# Swapping side chains on a minibinder against TtrR

The binder covers a largely nonpolar helix face and its neighbouring loops, edged by acidic side chains, on the response regulatory domain of TtrR, the tetrathionate response regulatory protein of Salmonella typhimurium.

Target sequence: TIHLLDDDTAVTNACAFLLESLGYDVKCWTQGADFLAQASLYQAGVVLLDMRMPVLDGQGVHDALRQCGSTLAVVFLTGHGDVPMAVEQMKRGAVDFLQKPVSVKPLQAALERAL

Starting minibinder, 89 residues in three helices: SAEERRIIIKLAERLFDIMAAVSEIKARGPKNVSEEEIQEVLNKIEELREDYRKYAKRFVDKGVGKNPQYAYNILDILRERLLEVRRAR

Here is the predicted structure of the unmutated complex.
């Protein structure tokens, strides 16, 4: 399962459109707390995780996943000026990061590495 | 169906290109974007909508594109974002 966690619904819907069309099982989330409360955190899967979100941001979600021992592979989505934060998250166990605006080929490549 | 997958990937690339263009237009703001730039992207949105509609039945028939409404919803969101910029000019 691929989890798409971003408060921008255009981003989640575009990624879902591509990934579902390629045969992936996709679930979309706009709030980190909902994701942490309801997603299957101990099954194989990938989280495409936006770095900046209101209330609980990407670092907070990643920290929570690490603390509970989740087996989900984390790929961050980063904006301008977020490279130092992305590097820190790689040191803390994220598998990859992708720079916004998201492109099809880099997205596919990151998911292939994470799965 | 390798052919349908190739078509979907090309449609997705066009969609991501439109998303990037809309994001860039919004970042510059209404005072720094011409009417022609906005209209060009609006035209691309409608062209992609029509092309996706053209292939939608094949995607469903071949078991590809399980949720075609996502594509239409995305295009509507992007169109509205552009119209907001136009109105603010």
């Amino acid at each position: 399962t691929i989890h798409l966690l971003d408060d921008d619904t255009a981003v989640t819907n575009a990624c879902a459109f591509l990934l579902e069309s390629l045969g992936y099982d996709v679930k979309c989330w706009t709030q980190g707390a909902d994701f942490l409360a309801q997603a299957s955190l101990y099954q194989a899967g990938v989280v495409l995780l936006d770095m900046r979100m209101p209330v609980l941001d990407g670092q907070g979600v990643h920290d929570a996943l690490r603390q509970c021992g989740s087996t989900l592979a984390v790929v961050f989505l980063t904006g301008h000026g977020d490279v130092p934060m992305a590097v820190e998250q790689m040191k803390r166990g994220a598998v990859d990061f992708l720079q916004k605006p998201v492109s099809v080929k880099p997205l596919q490549a990151a998911l292939e590495r994470a799965l | 169906s390798a052919e349908e997958r190739r078509i979907i990937i090309k449609l997705a690339e066009r969609l991501f290109d439109i998303m990037a263009a809309v994001s860039e237009i919004k970042a510059r703001g209404p005072k720094n974007v011409s009417e022609e730039e906005i209209q060009e992207v609006l035209n691309k949105i409608e062209e992609l909508r029509e092309d996706y509609r053209k292939y939608a039945k094949r995607f469903v028939d071949k078991g590809v594109g399980k949720n075609p409404q996502y594509a239409y919803n995305i295009l509507d969101i992007l169109r509205e974002r552009l119209l907001e910029v136009r109105r603010a000019r």

All structures and changes in binding here are computed, not measured. Each candidate swaps binder residues in the baseline, the best design so far, and replaces it only by scoring above it.

## Ile8 to Leu, Arg81 to Met

Ile8 rests on target Ser21, and Arg81 forms a salt bridge with target Asp8. How do leucine and methionine compare?

Result: The candidate scores below the baseline. It has no reliable modelled pose; losing the charge pair is a plausible but unisolated cause.

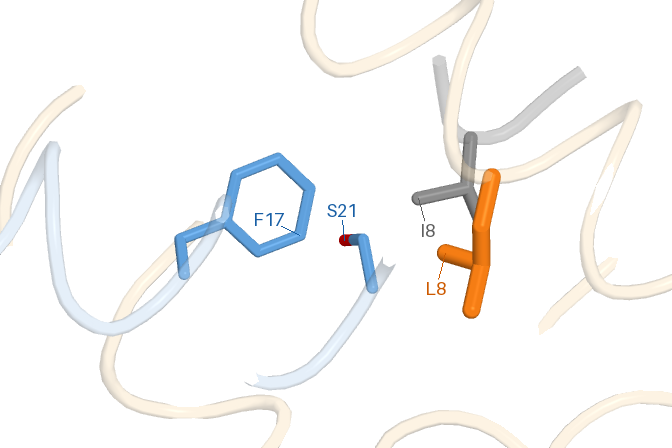
Ile8 to Leu near target Phe17 and Ser21, with the old side chain gray, the new orange and target residues blue. In every panel, a dashed line is a polar contact in that particular model; a bond that most other predictions lack is treated as absent in the text.

## Tyr52 to Trp, Tyr70 to Glu

Tyr52 touches target Phe17, while Tyr70 lies against target Ala16 and Glu20. What do a larger ring and an acid do?

Result: Computed binding goes up sharply, and both swaps are kept. Both new residues contact target Phe17, though these contacts alone do not explain the gain.

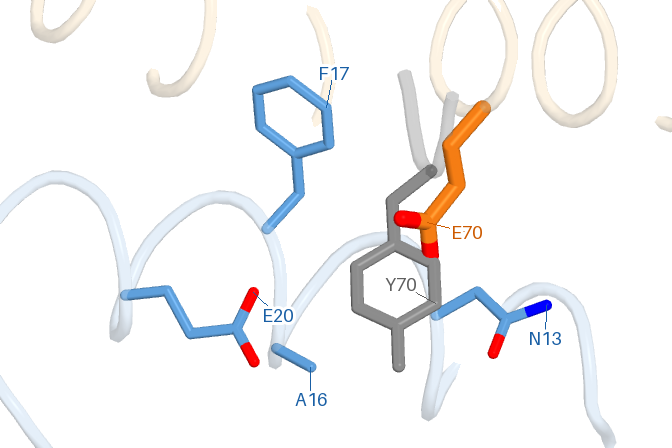
Tyr70 to Glu near target Ala16, Phe17 and Glu20.

## Glu13 to Ser, Arg81 to Leu

Glu13 leans on target Val104, and Arg81 pairs with target Asp8. What follows when both charges go?

Result: The swaps are expected to reduce affinity greatly. No dependable pose emerges, but both candidates lacking Arg81 fall, suggesting that its salt bridge matters.

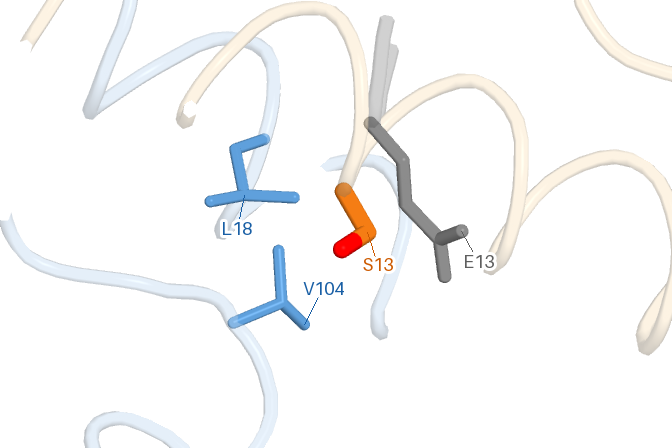
Glu13 to Ser near target Leu18 and Val104.

## Ala12 to Leu, Ala71 to Gly

Both alanines touch target Phe17, and Ala12 also meets target Leu18. What if one grows and the other shrinks?

Result: This candidate scores far below the baseline, and its placement is uncertain. Leucine may crowd a tight spot, or glycine may loosen the third helix.

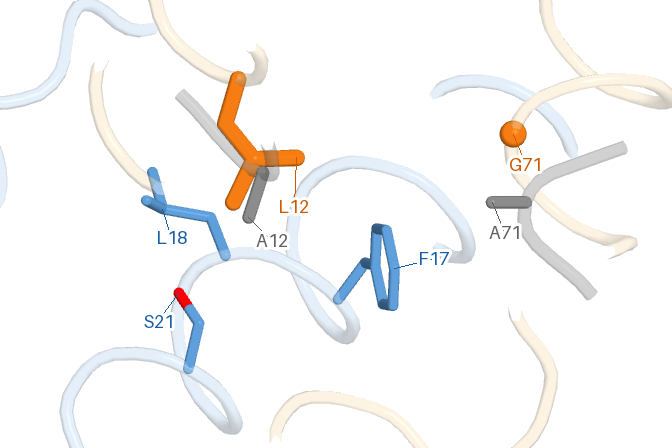
Ala12 to Leu and Ala71 to Gly near target Phe17 and Leu18.

## Ile9 to Asn, Glu13 to Ile

Ile9 contacts target Ser21 and Leu22; Glu13 contacts target Val104. Does trading polar and nonpolar character matter?

Result: Computed binding goes down. Both new side chains only graze the target, so looser packing is the likely cost.

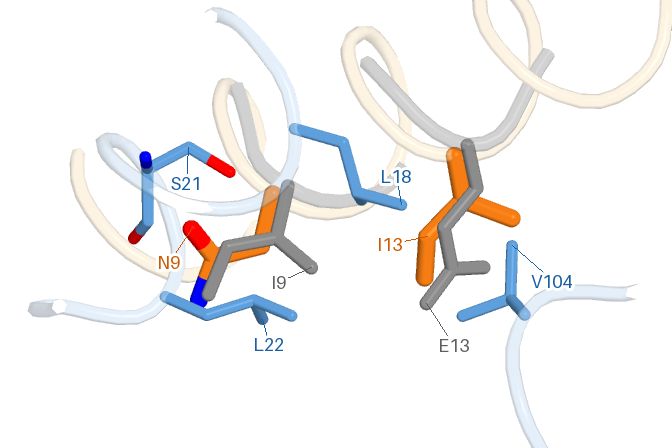
Ile9 to Asn and Glu13 to Ile near target Leu22 and Val104.

## Glu70 to Tyr

Glu70 sits against target Phe17. What happens if tyrosine returns while binder Trp52 stays?

Result: Computed binding drops steeply. Tyr70 meets target Asn13 instead of its original partners, and binder Ala71 loses target Phe17. The ring apparently fits poorly among these particular neighbours.

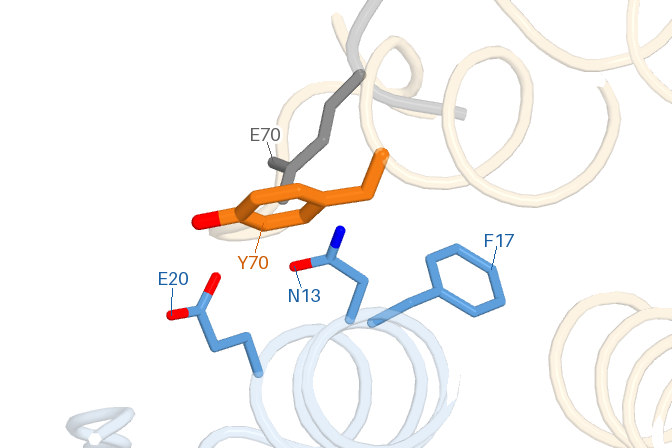
Glu70 to Tyr near target Asn13, Phe17 and Glu20.

## Glu70 to Ile

How does a branched hydrocarbon compare with Glu70 against target Phe17?

Result: It scores below the baseline. Ile70 touches the same ring, so the contacts leave the difference unexplained.

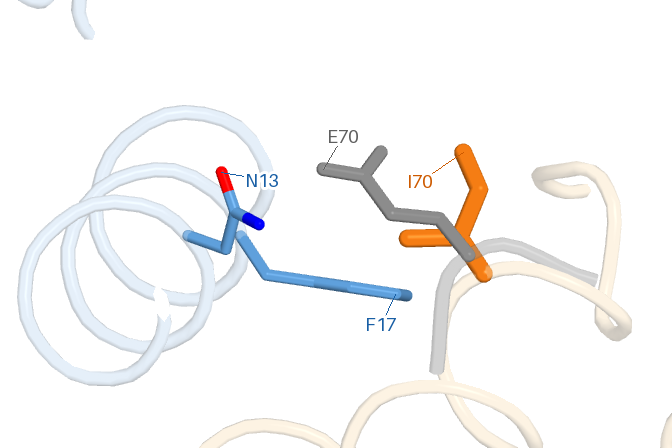
Glu70 to Ile near target Asn13 and Phe17.

## Phe16 to Val, Glu70 to Val

Phe16 nestles among target Cys15, Leu18, Val102, Val104 and Leu107, while Glu70 touches target Phe17. What does valine do at both positions?

Result: A large loss of affinity is predicted, with no trustworthy pose. Valine probably underfills the phenylalanine's pocket, although the other swap may contribute.

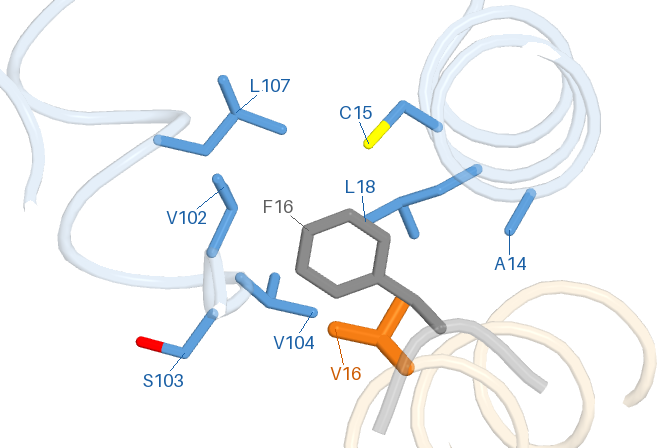
Phe16 to Val near target Cys15, Leu18, Val102 and Leu107.

## Glu70 to Gln, Ile74 to Ala

Glu70 meets target Phe17, and Ile74 covers target Asn13 and Ala14. How do an amide and a methyl group fare?

Result: The candidate scores above the baseline and replaces it. Gln70 adds target Ala16 and a hydrogen bond to target Glu20, while Ala74 keeps both partners. Removing charge near an acid may help, as may reduced bulk.

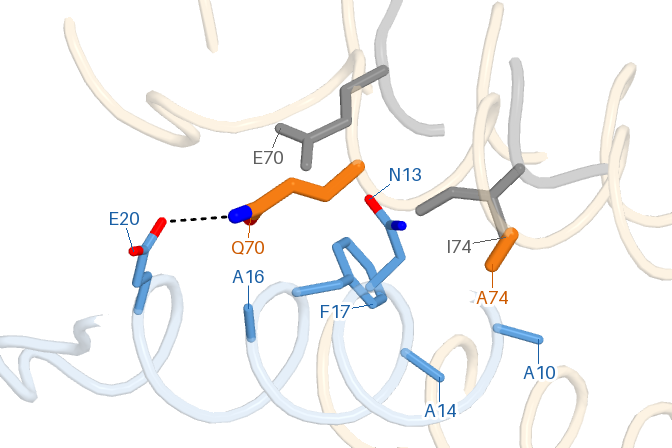
Glu70 to Gln and Ile74 to Ala near target Asn13, Ala14 and Glu20.

## Ile8 to Val, Trp52 to Tyr

Ile8 touches target Ser21, and Trp52 touches target Phe17. What comes of trimming both?

Result: The pair is expected to enhance affinity and is carried forward. Val8 and Tyr52 both meet target Phe17, and binder Val64 joins Val8 on target Ser21. Smaller side chains may allow closer seating.

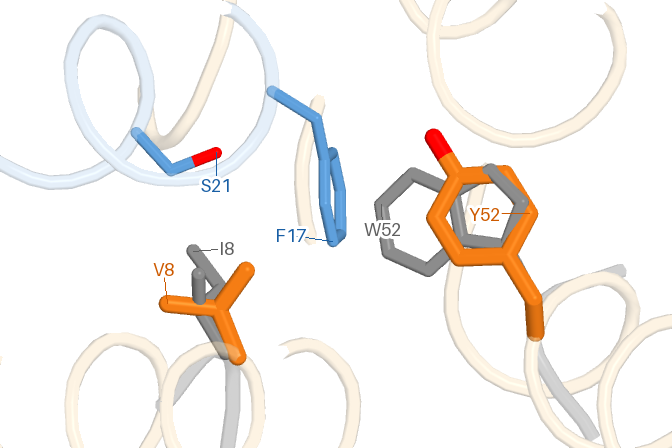
Ile8 to Val and Trp52 to Tyr near target Phe17 and Ser21.

## Arg5 to Lys, Phe16 to Tyr

Arg5 lies on target Leu22, and Phe16 fills the pocket beside target Leu18. What do two chemically conservative swaps do?

Result: Computed binding falls a long way. Lys5 makes no lasting contact, while Tyr16 hydrogen-bonds to the backbone of target Val102 but loses target Ala14. Burying a hydroxyl may cost more than that bond repays, though neither swap is tested alone.

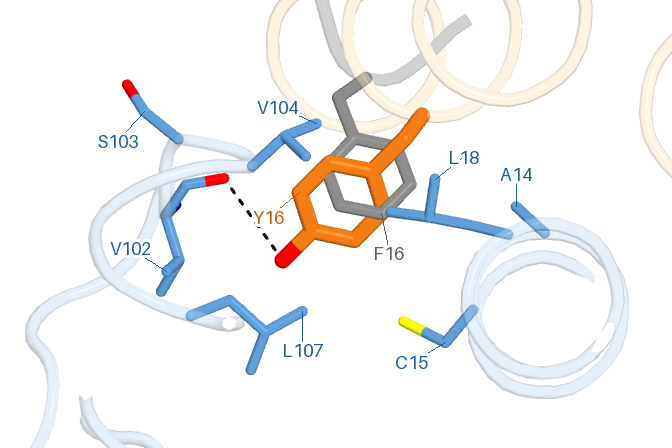
Phe16 to Tyr near target Ala14, Leu18 and Val102.

## Gln70 to Tyr

Gln70 touches target Ala16 and Phe17, hydrogen-bonding to the latter's backbone and to target Glu20. How does tyrosine fare in this baseline?

Result: Computed binding goes up, and Tyr70 is kept. It spans target Asn13, Ala16, Phe17 and Glu20, and the backbones of binder Lys66 and Asn67 now bond to that glutamate. Binder positions 8, 52 and 74 have all shrunk since tyrosine was last tried, perhaps letting the ring settle.

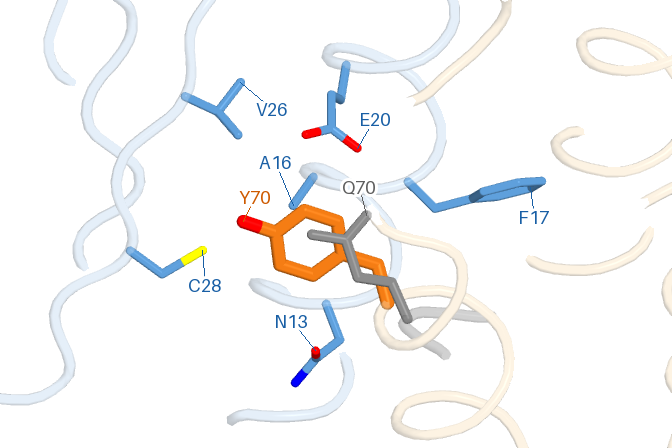
Gln70 to Tyr near target Asn13, Ala16, Phe17 and Glu20.

## Val8 to Ser

Val8 rests against target Phe17 and Ser21. What does a small polar residue do here?

Result: The swap is expected to reduce affinity. Ser8 hydrogen-bonds to target Ser21 but leaves target Phe17, suggesting that nonpolar packing is worth more here.

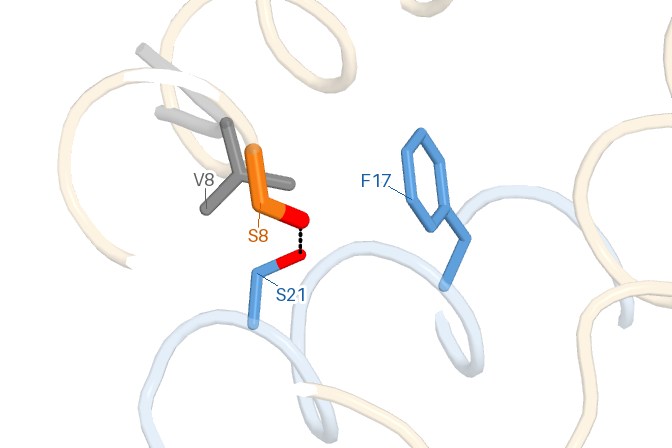
Val8 to Ser near target Phe17 and Ser21.

## Ile9 to Met, Ala74 to Thr

Ile9 meets target Leu22; Ala74 meets target Asn13 and Ala14. Do longer side chains change anything?

Result: The candidate scores about level with the baseline, which stays. Met9 adds target Leu18, and Thr74 bonds to the backbone of target Ala14. Lost packing, including binder Ala12 on target Leu18, may offset this.

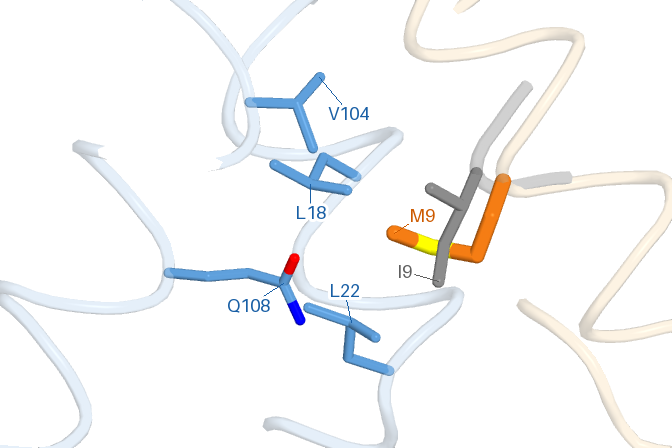
Ile9 to Met near target Leu18 and Leu22.

## Asn67 to Thr, Ile77 to Glu

Asn67 bonds through its backbone to target Glu20, and Ile77 covers target Thr9 and Ala10. What do threonine and glutamate bring?

Result: Computed binding goes down. Glu77 hydrogen-bonds to both its partners, but the binder loop loses its backbone bonds to target Glu20. Either that loss or partly burying a charge could be responsible.

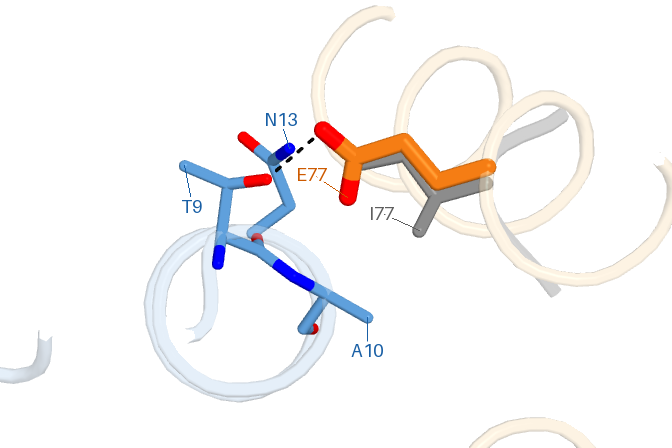
Ile77 to Glu near target Thr9 and Ala10.

## Tyr52 to Lys

Tyr52 contacts target Phe17. How does a flexible, charged chain compare?

Result: Predicted affinity is essentially unchanged, so Tyr52 stays. Lys52 also reaches target Phe17, presumably through its hydrocarbon stem, suggesting that a ring is optional.

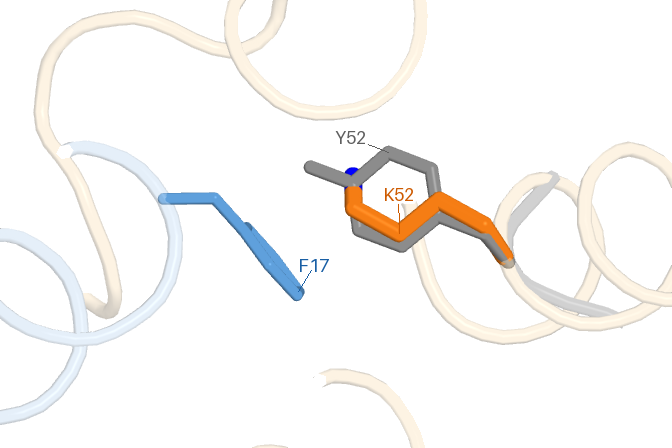
Tyr52 to Lys beside target Phe17.

## Tyr70 to Met

Tyr70 stretches across target Asn13, Ala16, Phe17 and Glu20. What if methionine takes its place?

Result: The candidate scores below the baseline. Met70 misses target Asn13, and the binder loop's backbone bonds to target Glu20 vanish. The broad ring may help hold that arrangement together.

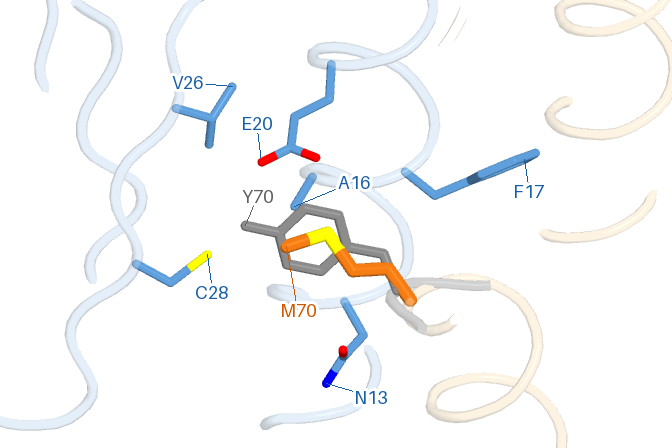
Tyr70 to Met near target Asn13, Phe17 and Glu20.

## Gln69 to Ser, Ala71 to Phe

Gln69 only brushes target Asn13, while Ala71 touches target Phe17. What follows from shortening one and enlarging the other?

Result: Computed binding holds about steady, and neither swap is kept. Both positions retain their partners, so the added ring seems tolerated without clear benefit.

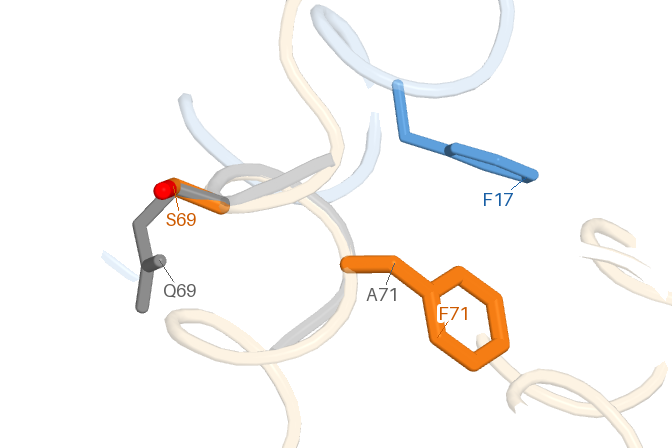
Ala71 to Phe and Gln69 to Ser with target Phe17.

## Lys66 to Asp, Ala71 to Gly

The backbone of Lys66 bonds to target Glu20, and Ala71 meets target Phe17. What happens on reversing a charge and removing a methyl group?

Result: These swaps are expected to reduce affinity. Asp66 sits close to the like-charged target Glu20, and Gly71 scarcely reaches target Phe17. Repulsion and lost packing are both plausible causes.

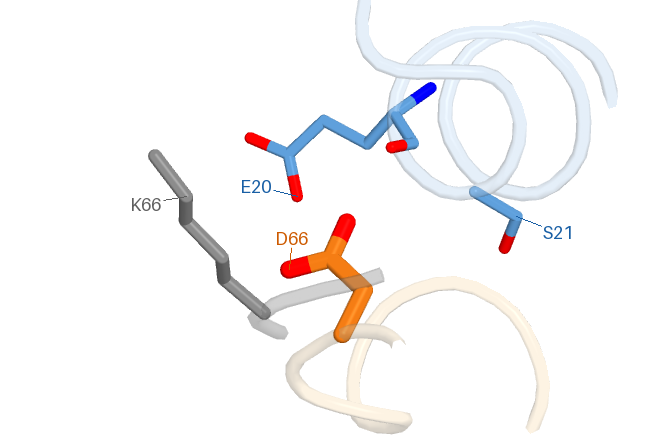
Lys66 to Asp near target Glu20 and Ser21.

## What this target wants from a binder

The best design is the Gln70 to Tyr candidate: SAEERRIVIKLAERLFDIMAAVSEIKARGPKNVSEEEIQEVLNKIEELREDYRKYAKRFVDKGVGKNPQYAYNALDILRERLLEVRRAR

It scores far above the start and has a confidently modelled interface, yet differs only by Ile8 to Val and Ile74 to Ala.

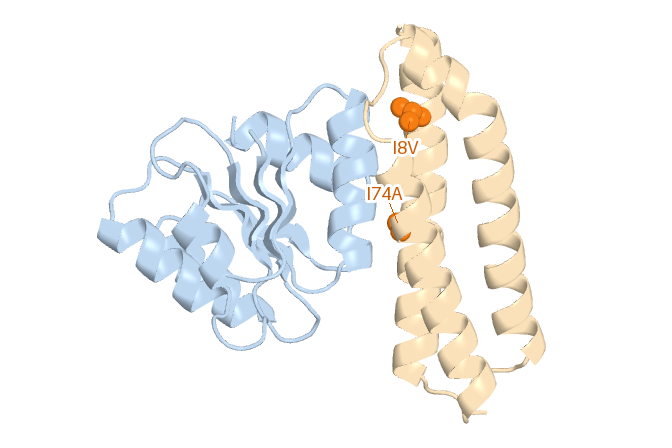
The final complex, with the target pale blue, the binder pale orange and the changed side chains, Val8 and Ala74, as orange spheres.

The predictions favor close nonpolar packing around target Phe17, supplied by binder Val8, Leu11, Ala12, Tyr52, Tyr70 and Ala71. They also favor binder Phe16 in the pocket beside target Leu18, and modest side chains at binder positions 8 and 74. The preference at position 70 depends on its neighbours: tyrosine leads glutamine and methionine in the final setting, but trails glutamate in the bulkier one containing Trp52.

At the rim, the predictions favor binder Arg81 pairing with target Asp8 and the binder loop's backbone bonding to target Glu20. Binder position 52 tolerates lysine, and paired swaps suggest room for Met9, Phe71 and Thr74.

They disfavor serine at binder position 8. On the less certain evidence of paired swaps, they also disfavor replacing Phe16 or Arg81, or introducing Asn9, Leu12, Gly71, Asp66 or Glu77. An added hydrogen bond is no guarantee of better computed binding when it disturbs the packing around it.